# A nanobody interface on mycothiol acetyltransferase

Mycothiol acetyltransferase catalyses the last step in the synthesis of mycothiol, a protective thiol of actinobacteria. The site studied here lay between a largely hydrophobic helical face and a set of strands and loops bearing aromatic and charged side chains. Nothing was tested at the bench: all structures and effects on binding were computed.

Target sequence: MSAEAQSEIIVRPVRDVDAEALGRVHAQCWHETYDHLISKAALEKVSPRRMAELWTHWAAQGPEFKMSVALVDREIVGFVGSGPARDKDAPAFRELYFIYLLDALHGTGIGQKLFDAAVEKDEPLYLWVAEDNPRAHRFYTRNGFALDGATHTEPFLGETLTEVRFVRS

Starting nanobody: QVQLVESGGGLVQAGGSLRLSCAASGYTISSYSMGWYRQAPGKERELVAGIDYIIDSTYYADSVKGRFTISRDNAKNTVYLQMNSLKPEDTAVYYCAAKDINRRAAAYWGQGTQVTVSS

Residues were numbered sequentially along each chain, without an antibody scheme. All changes were in the binder, whose CDR2 and CDR3 loops made most of the initial contacts. Each mutant was built on, and compared with, the best design so far, termed the reference.

## CDR3 and the target's strands

With p.Ala105Tyr + p.Ala107Leu engineered into CDR3, the binder was predicted to be an essentially unchanged partner. Tyr105 kept alanine's contact with target His152, reached Trp128 and hydrogen-bonded to Asp87, while Leu107 rested against target Arg86. The extra contacts brought no evident benefit, and the starting design remained the reference.

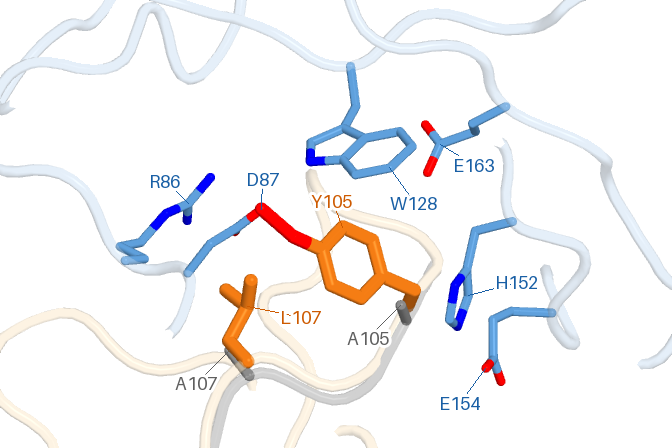
The p.Ala105Tyr + p.Ala107Leu changes near target Arg86, Asp87, Trp128 and His152, with old side chains gray, new ones orange and target residues blue. Each close-up shows one of several predicted models, with close polar atoms joined by dashes; some don't hold up in repeat predictions, and the text doesn't count them.

Predicted binding under p.Tyr27Leu + p.Arg104Val was improved, and this mutant became the reference. Position 27, in CDR1, made no stable contact in either form. In CDR3, Val104 gave up arginine's hydrogen bond to target Tyr34 but nestled among His152, Glu154, Phe156, Leu161 and Glu163, its backbone bonding to the last. Valine favors extended backbones and plausibly suited these strands, although its effect was not isolated.

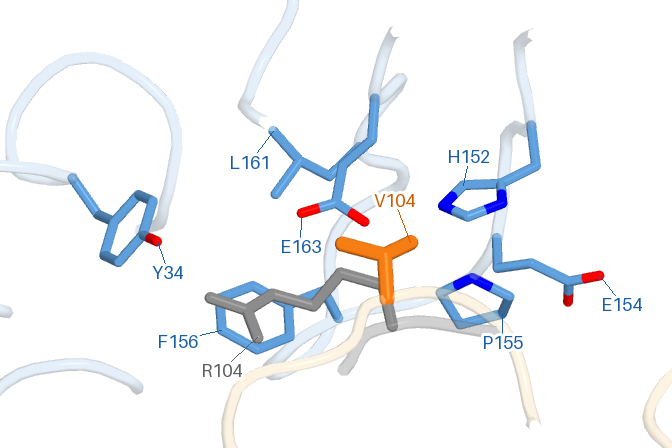
The p.Arg104Val change beside target Tyr34, Phe156, Leu161 and Glu163.

Carrying p.Ala105Pro + p.Tyr108Arg, the binder was impaired in modelled binding. Pro105 lost target His152, and Arg108 lost tyrosine's faint contact with target Arg86. Binder Lys99 also released the backbone of target Pro155, so proline may have distorted CDR3.

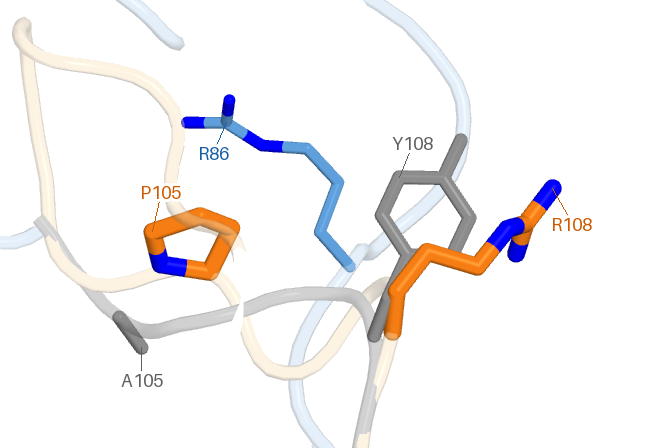
The p.Ala105Pro + p.Tyr108Arg changes near target Arg86, with the old binder superposed on the new pose.

All told, the p.Val104Pro mutant was expected to bind more weakly. Valine's close fit gave way to glancing contacts with target Glu95, Tyr97, Glu154 and Glu163. The backbone hydrogen bond to Glu163 vanished, consistent with proline's lack of an amide hydrogen.

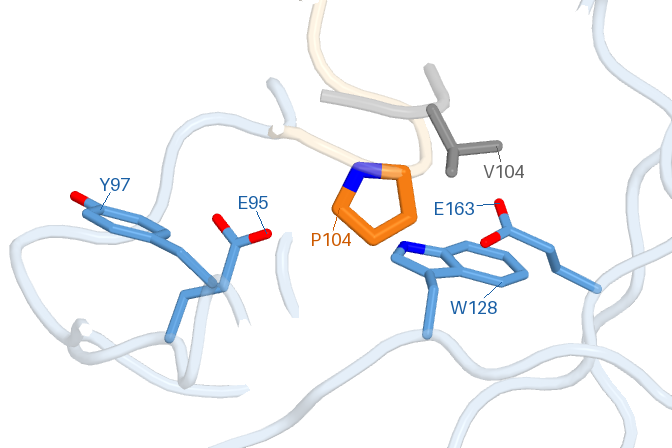
The p.Val104Pro change near target Glu95, Tyr97 and Glu163, with the old binder overlaid on the new pose.

## The charged margins

According to the prediction, p.Asp56Glu + p.Ala105Gly + p.Tyr108Arg bound much as the reference did, and was not retained. In CDR2, Glu56 preserved aspartate's salt bridge to target Arg50. Gly105 lost target His152, while Arg108 lay against the similarly charged target Arg86. This tolerance suggested that the earlier cost of Pro105 went beyond a lost contact.

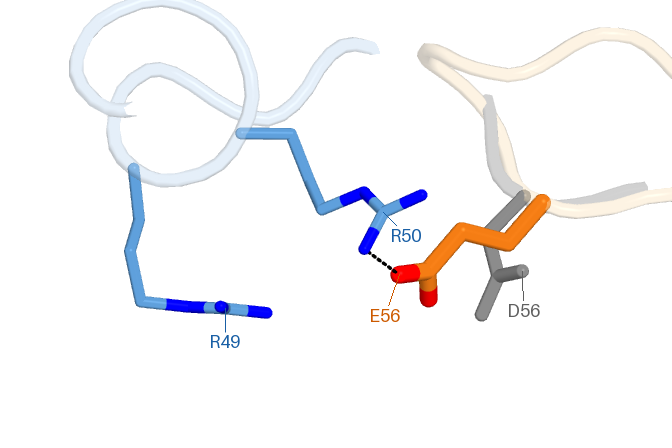
The p.Asp56Glu change beside target Arg49 and Arg50.

Given p.Tyr53His + p.Tyr108Arg, the target was predicted to find the binder a comparable partner, leaving the reference in place. His53 in CDR2 kept tyrosine's contact with target Leu54 but lost its hydrogen bond to Glu53; Arg108 made no lasting contact. The salt bridge from binder Asp56 to target Arg50 also disappeared and thus seemed dispensable.

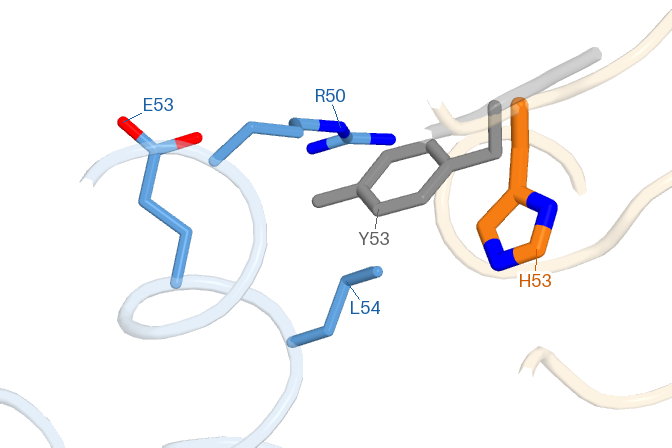
The p.Tyr53His change among target Arg50, Glu53 and Leu54.

Computed binding under p.Arg103His + p.Val104Gln + p.Ala105His was impaired. His103 exchanged salt bridges to target Asp87 and Glu95 for contact with Phe156, and polar Gln104 retained only target Glu163 from valine's surroundings. His105 hydrogen-bonded to target Asp87, but apparently could not offset the lost charge and packing.

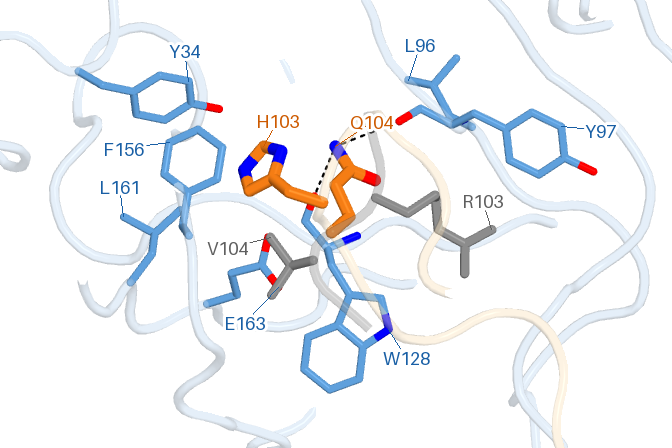
The p.Val104Gln + p.Arg103His changes near target Trp128, Phe156 and Glu163, with the old binder superposed on the new pose.

Carrying p.Lys99Arg + p.Asp100Ile + p.Val104Ile, the binder fell below the reference in predicted binding. Within CDR3, Arg99 lost the hydrogen bond to the backbone of target Pro155, Ile100 forfeited the salt bridge to target Arg86, and Ile104 merely grazed the strands. Even the conservative changes loosened contacts, though none could be blamed individually.

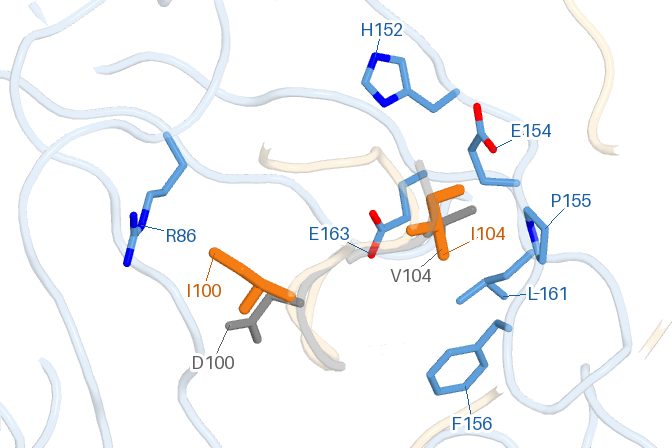
The p.Val104Ile + p.Asp100Ile changes near target Arg86, His152, Glu154 and Glu163.

The p.Ala105Arg mutant was modelled to bind more strongly and became the reference. Where alanine had touched only target His152, arginine also lay against Trp128 and formed salt bridges to Asp87 and Asp89, despite nearby Arg165. Binder Lys99 switched from target Pro155 to a salt bridge with Glu154. Since tyrosine had reached the same rings without evident gain, positive charge was the likely advantage.

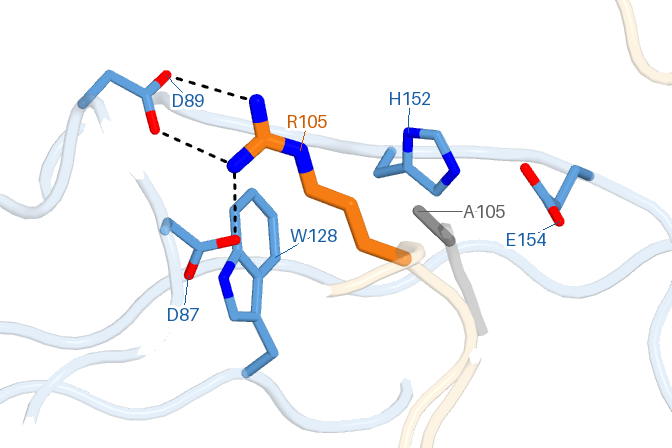
The p.Ala105Arg change beside target Asp87, Asp89, Trp128 and His152.

## The helical face and adjoining loops

The prediction for p.Asp56Trp + p.Ile101Met + p.Ala106Ile was far weaker binding than the reference. Trp56 touched target Arg50 without a salt bridge, and position 106 stayed peripheral. In CDR3, Ile101 had contacted target Trp30, Leu54 and Trp58, whereas Met101 kept only Leu54. Losing the tryptophans was a plausible cause, since the bridge had been lost before without evident penalty.

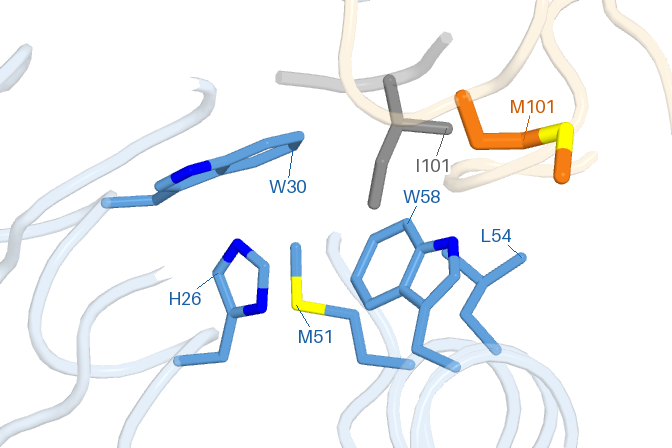
The p.Ile101Met change facing target Trp30, Leu54 and Trp58.

Engineering in p.Ser31Lys + p.Asp52His + p.Ile54Met gave a tighter predicted partner, which became the reference. Lys31 in CDR1 settled against target Leu54, which serine had only brushed. In CDR2, His52 kept the contact with hydrophobic target Leu157 while removing a negative charge. Flexible Met54 left target Trp30, retained Val46 and Met51, and added Ser47 and Arg50. Broader packing may have outweighed the loss of the binder's Asp56 salt bridge, but the contributions were inseparable.

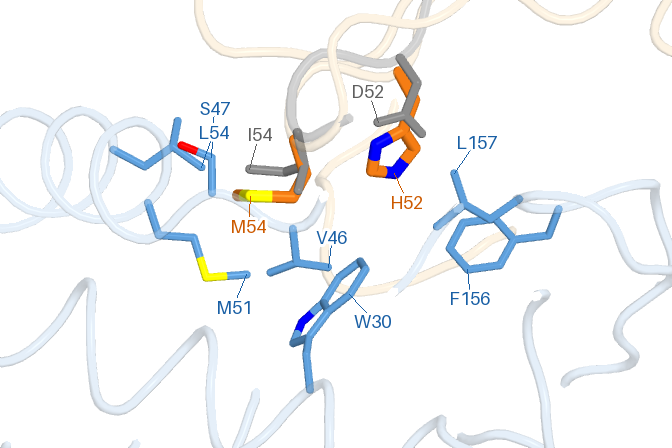
The p.Ile54Met + p.Asp52His changes near target Val46, Ser47, Met51 and Leu157.

Modelled binding under p.Met54Val + p.Asn102Asp + p.Arg105Glu was severely impaired. Shorter Val54 regained target Trp30 but left Val46 and Arg50. Asp102 in CDR3 traded a hydrogen bond to target His26 for a salt bridge to Arg86. Glu105 abandoned target Asp87 and Asp89 and approached the acidic Glu154, a charge reversal that probably contributed.

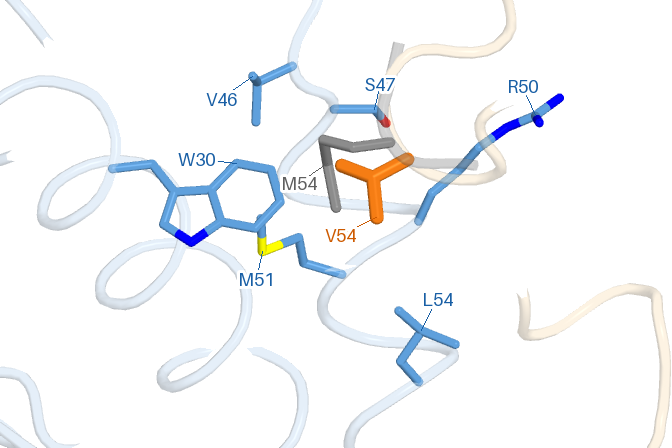
The p.Met54Val change among target Trp30, Val46, Ser47 and Met51.

## CDR2 and CDR3 across the site

Carrying p.Lys99Asn + p.Asn102Ser, the binder was greatly weakened in predicted binding. Asn99 lost lysine's salt bridge to target Glu154, and the binder's framework Tyr37 also let go of that residue. Ser102 kept target Phe98 but exchanged His26 for Trp58 and Arg86. Leaving Glu154 without these partners may have been costly.

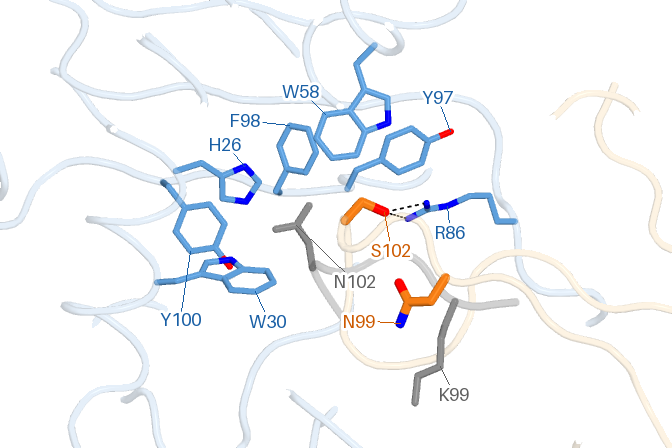
The p.Asn102Ser + p.Lys99Asn changes with target His26, Trp58, Arg86 and Phe98.

All told, p.His52Met + p.Ile55Tyr + p.Val104Leu was expected to bind much more weakly. Met52 lost target Leu157, while Tyr55 in CDR2 hydrogen-bonded to that residue's backbone but left Ala42 and Val46. Leu104 touched more of the strands than valine had, yet lacked the backbone bond to target Glu163. The larger side chains may have unsettled both loops.

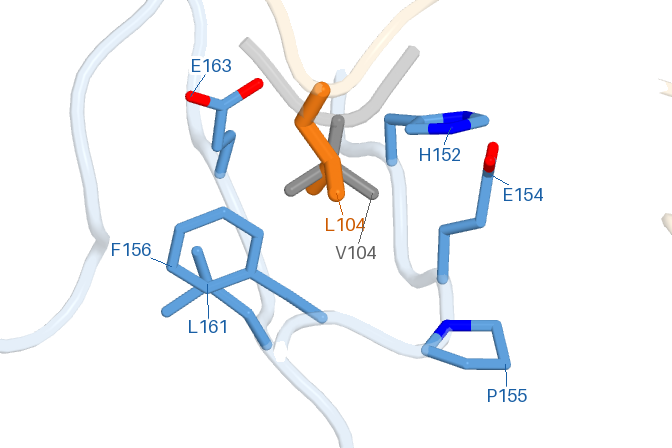
The p.Val104Leu change among target His152, Phe156, Leu161 and Glu163.

According to the prediction, p.Tyr53Arg + p.Val104Pro bound far worse than the reference. No reliable complex emerged, so contacts could not explain the result. Proline had already been unfavorable alone, and arginine would have put a positive charge where tyrosine had lain against target Arg50.

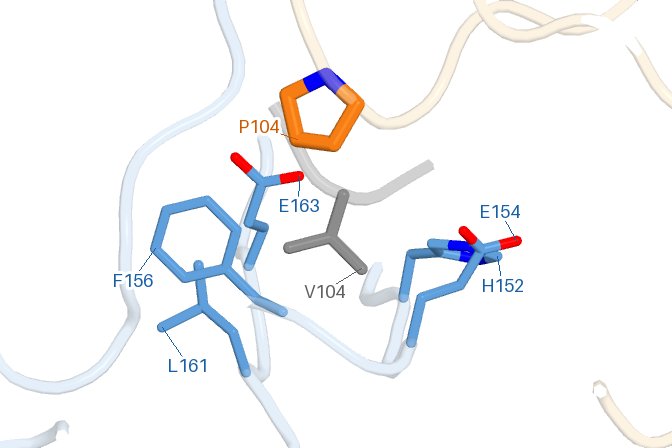
The p.Val104Pro change with target Glu154, Phe156 and Glu163.

With p.Ile55Val + p.Asp100Tyr + p.Ile101Phe, the target was predicted to find the binder a much looser partner. Val55 no longer reached target Ala42 or Leu157, and Tyr100 touched target Arg86 without aspartate's salt bridge. Phe101 gained target His26 and Phe98 but lost Trp58, suggesting that added bulk was no substitute for isoleucine's fit.

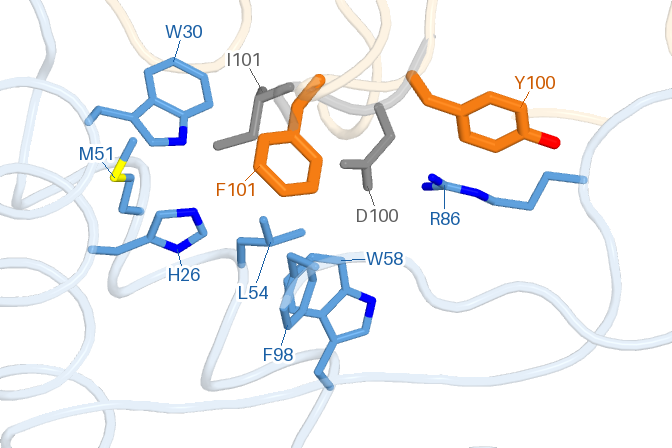
The p.Ile101Phe + p.Asp100Tyr changes near target Trp30, Trp58, Arg86 and Phe98.

Computed binding under p.Ala107Ser was impaired. Serine touched target Arg86 as alanine had, although binder Tyr108 lost that contact and Arg103 gained it. These small shifts offered no clear explanation.

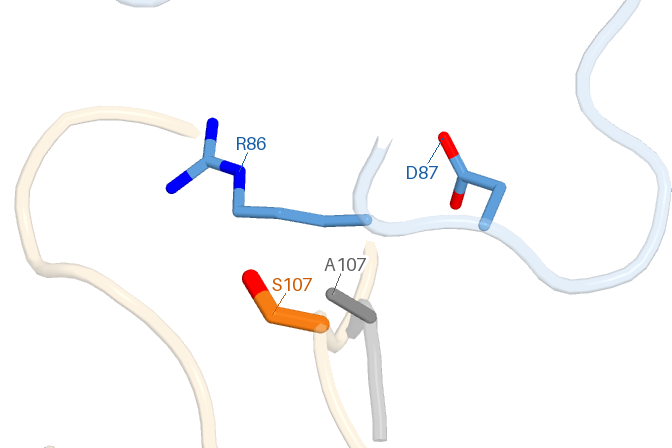
The p.Ala107Ser change beside target Arg86 and Asp87.

Carrying p.Asp56Glu + p.Tyr59Phe + p.Asp100Ser, the binder was far below the reference in predicted binding. Its placement was too uncertain to assign new contacts. In the reference, Asp56 had only skimmed target Arg50, Tyr59 in CDR2 had rested on target Pro155, and Asp100 had paired with target Arg86. Serine could not supply that charge, making it a plausible but unproven cause.

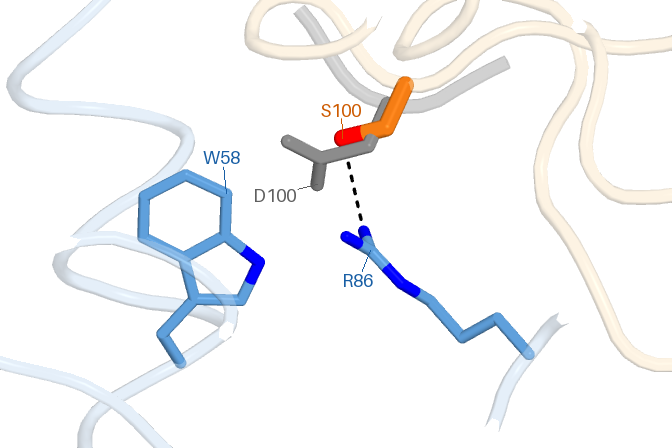
The p.Asp100Ser change with target Trp58 and Arg86.

## The interface as a whole

The best design carried p.Tyr27Leu + p.Ser31Lys + p.Asp52His + p.Ile54Met + p.Arg104Val + p.Ala105Arg. It had a confidently modelled interface and was predicted to bind far better than the starting nanobody.

Its sequence: QVQLVESGGGLVQAGGSLRLSCAASGLTISKYSMGWYRQAPGKERELVAGIHYMIDSTYYADSVKGRFTISRDNAKNTVYLQMNSLKPEDTAVYYCAAKDINRVRAAYWGQGTQVTVSS

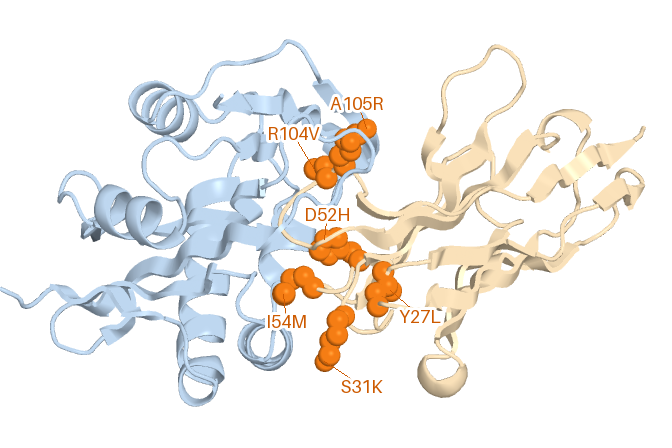
The final complex, with the target pale blue, the binder pale orange and side chains differing from the start as orange spheres.

The predictions favored a CDR3 that matched the target's charges. The clearest evidence was for binder Arg105 against target Asp87 and Asp89. Grouped changes also supported keeping binder Arg103 near target Asp87 and Glu95, Lys99 near target Glu154, and Asp100 opposite target Arg86.

Elsewhere, they favored well-fitted hydrophobic side chains: binder Val104 on the strands, with its backbone free to bond to target Glu163; Ile101 against the target tryptophans; and Met54 and Ile55 along the helical face, flanked by Lys31 and His52. Binder positions 56 and 108 appeared more permissive. The predictions argued against proline at 104, serine at 107 and, less directly, proline or an acid at 105, larger side chains at 101 or 104, and removing the charges at 99, 100 or 103.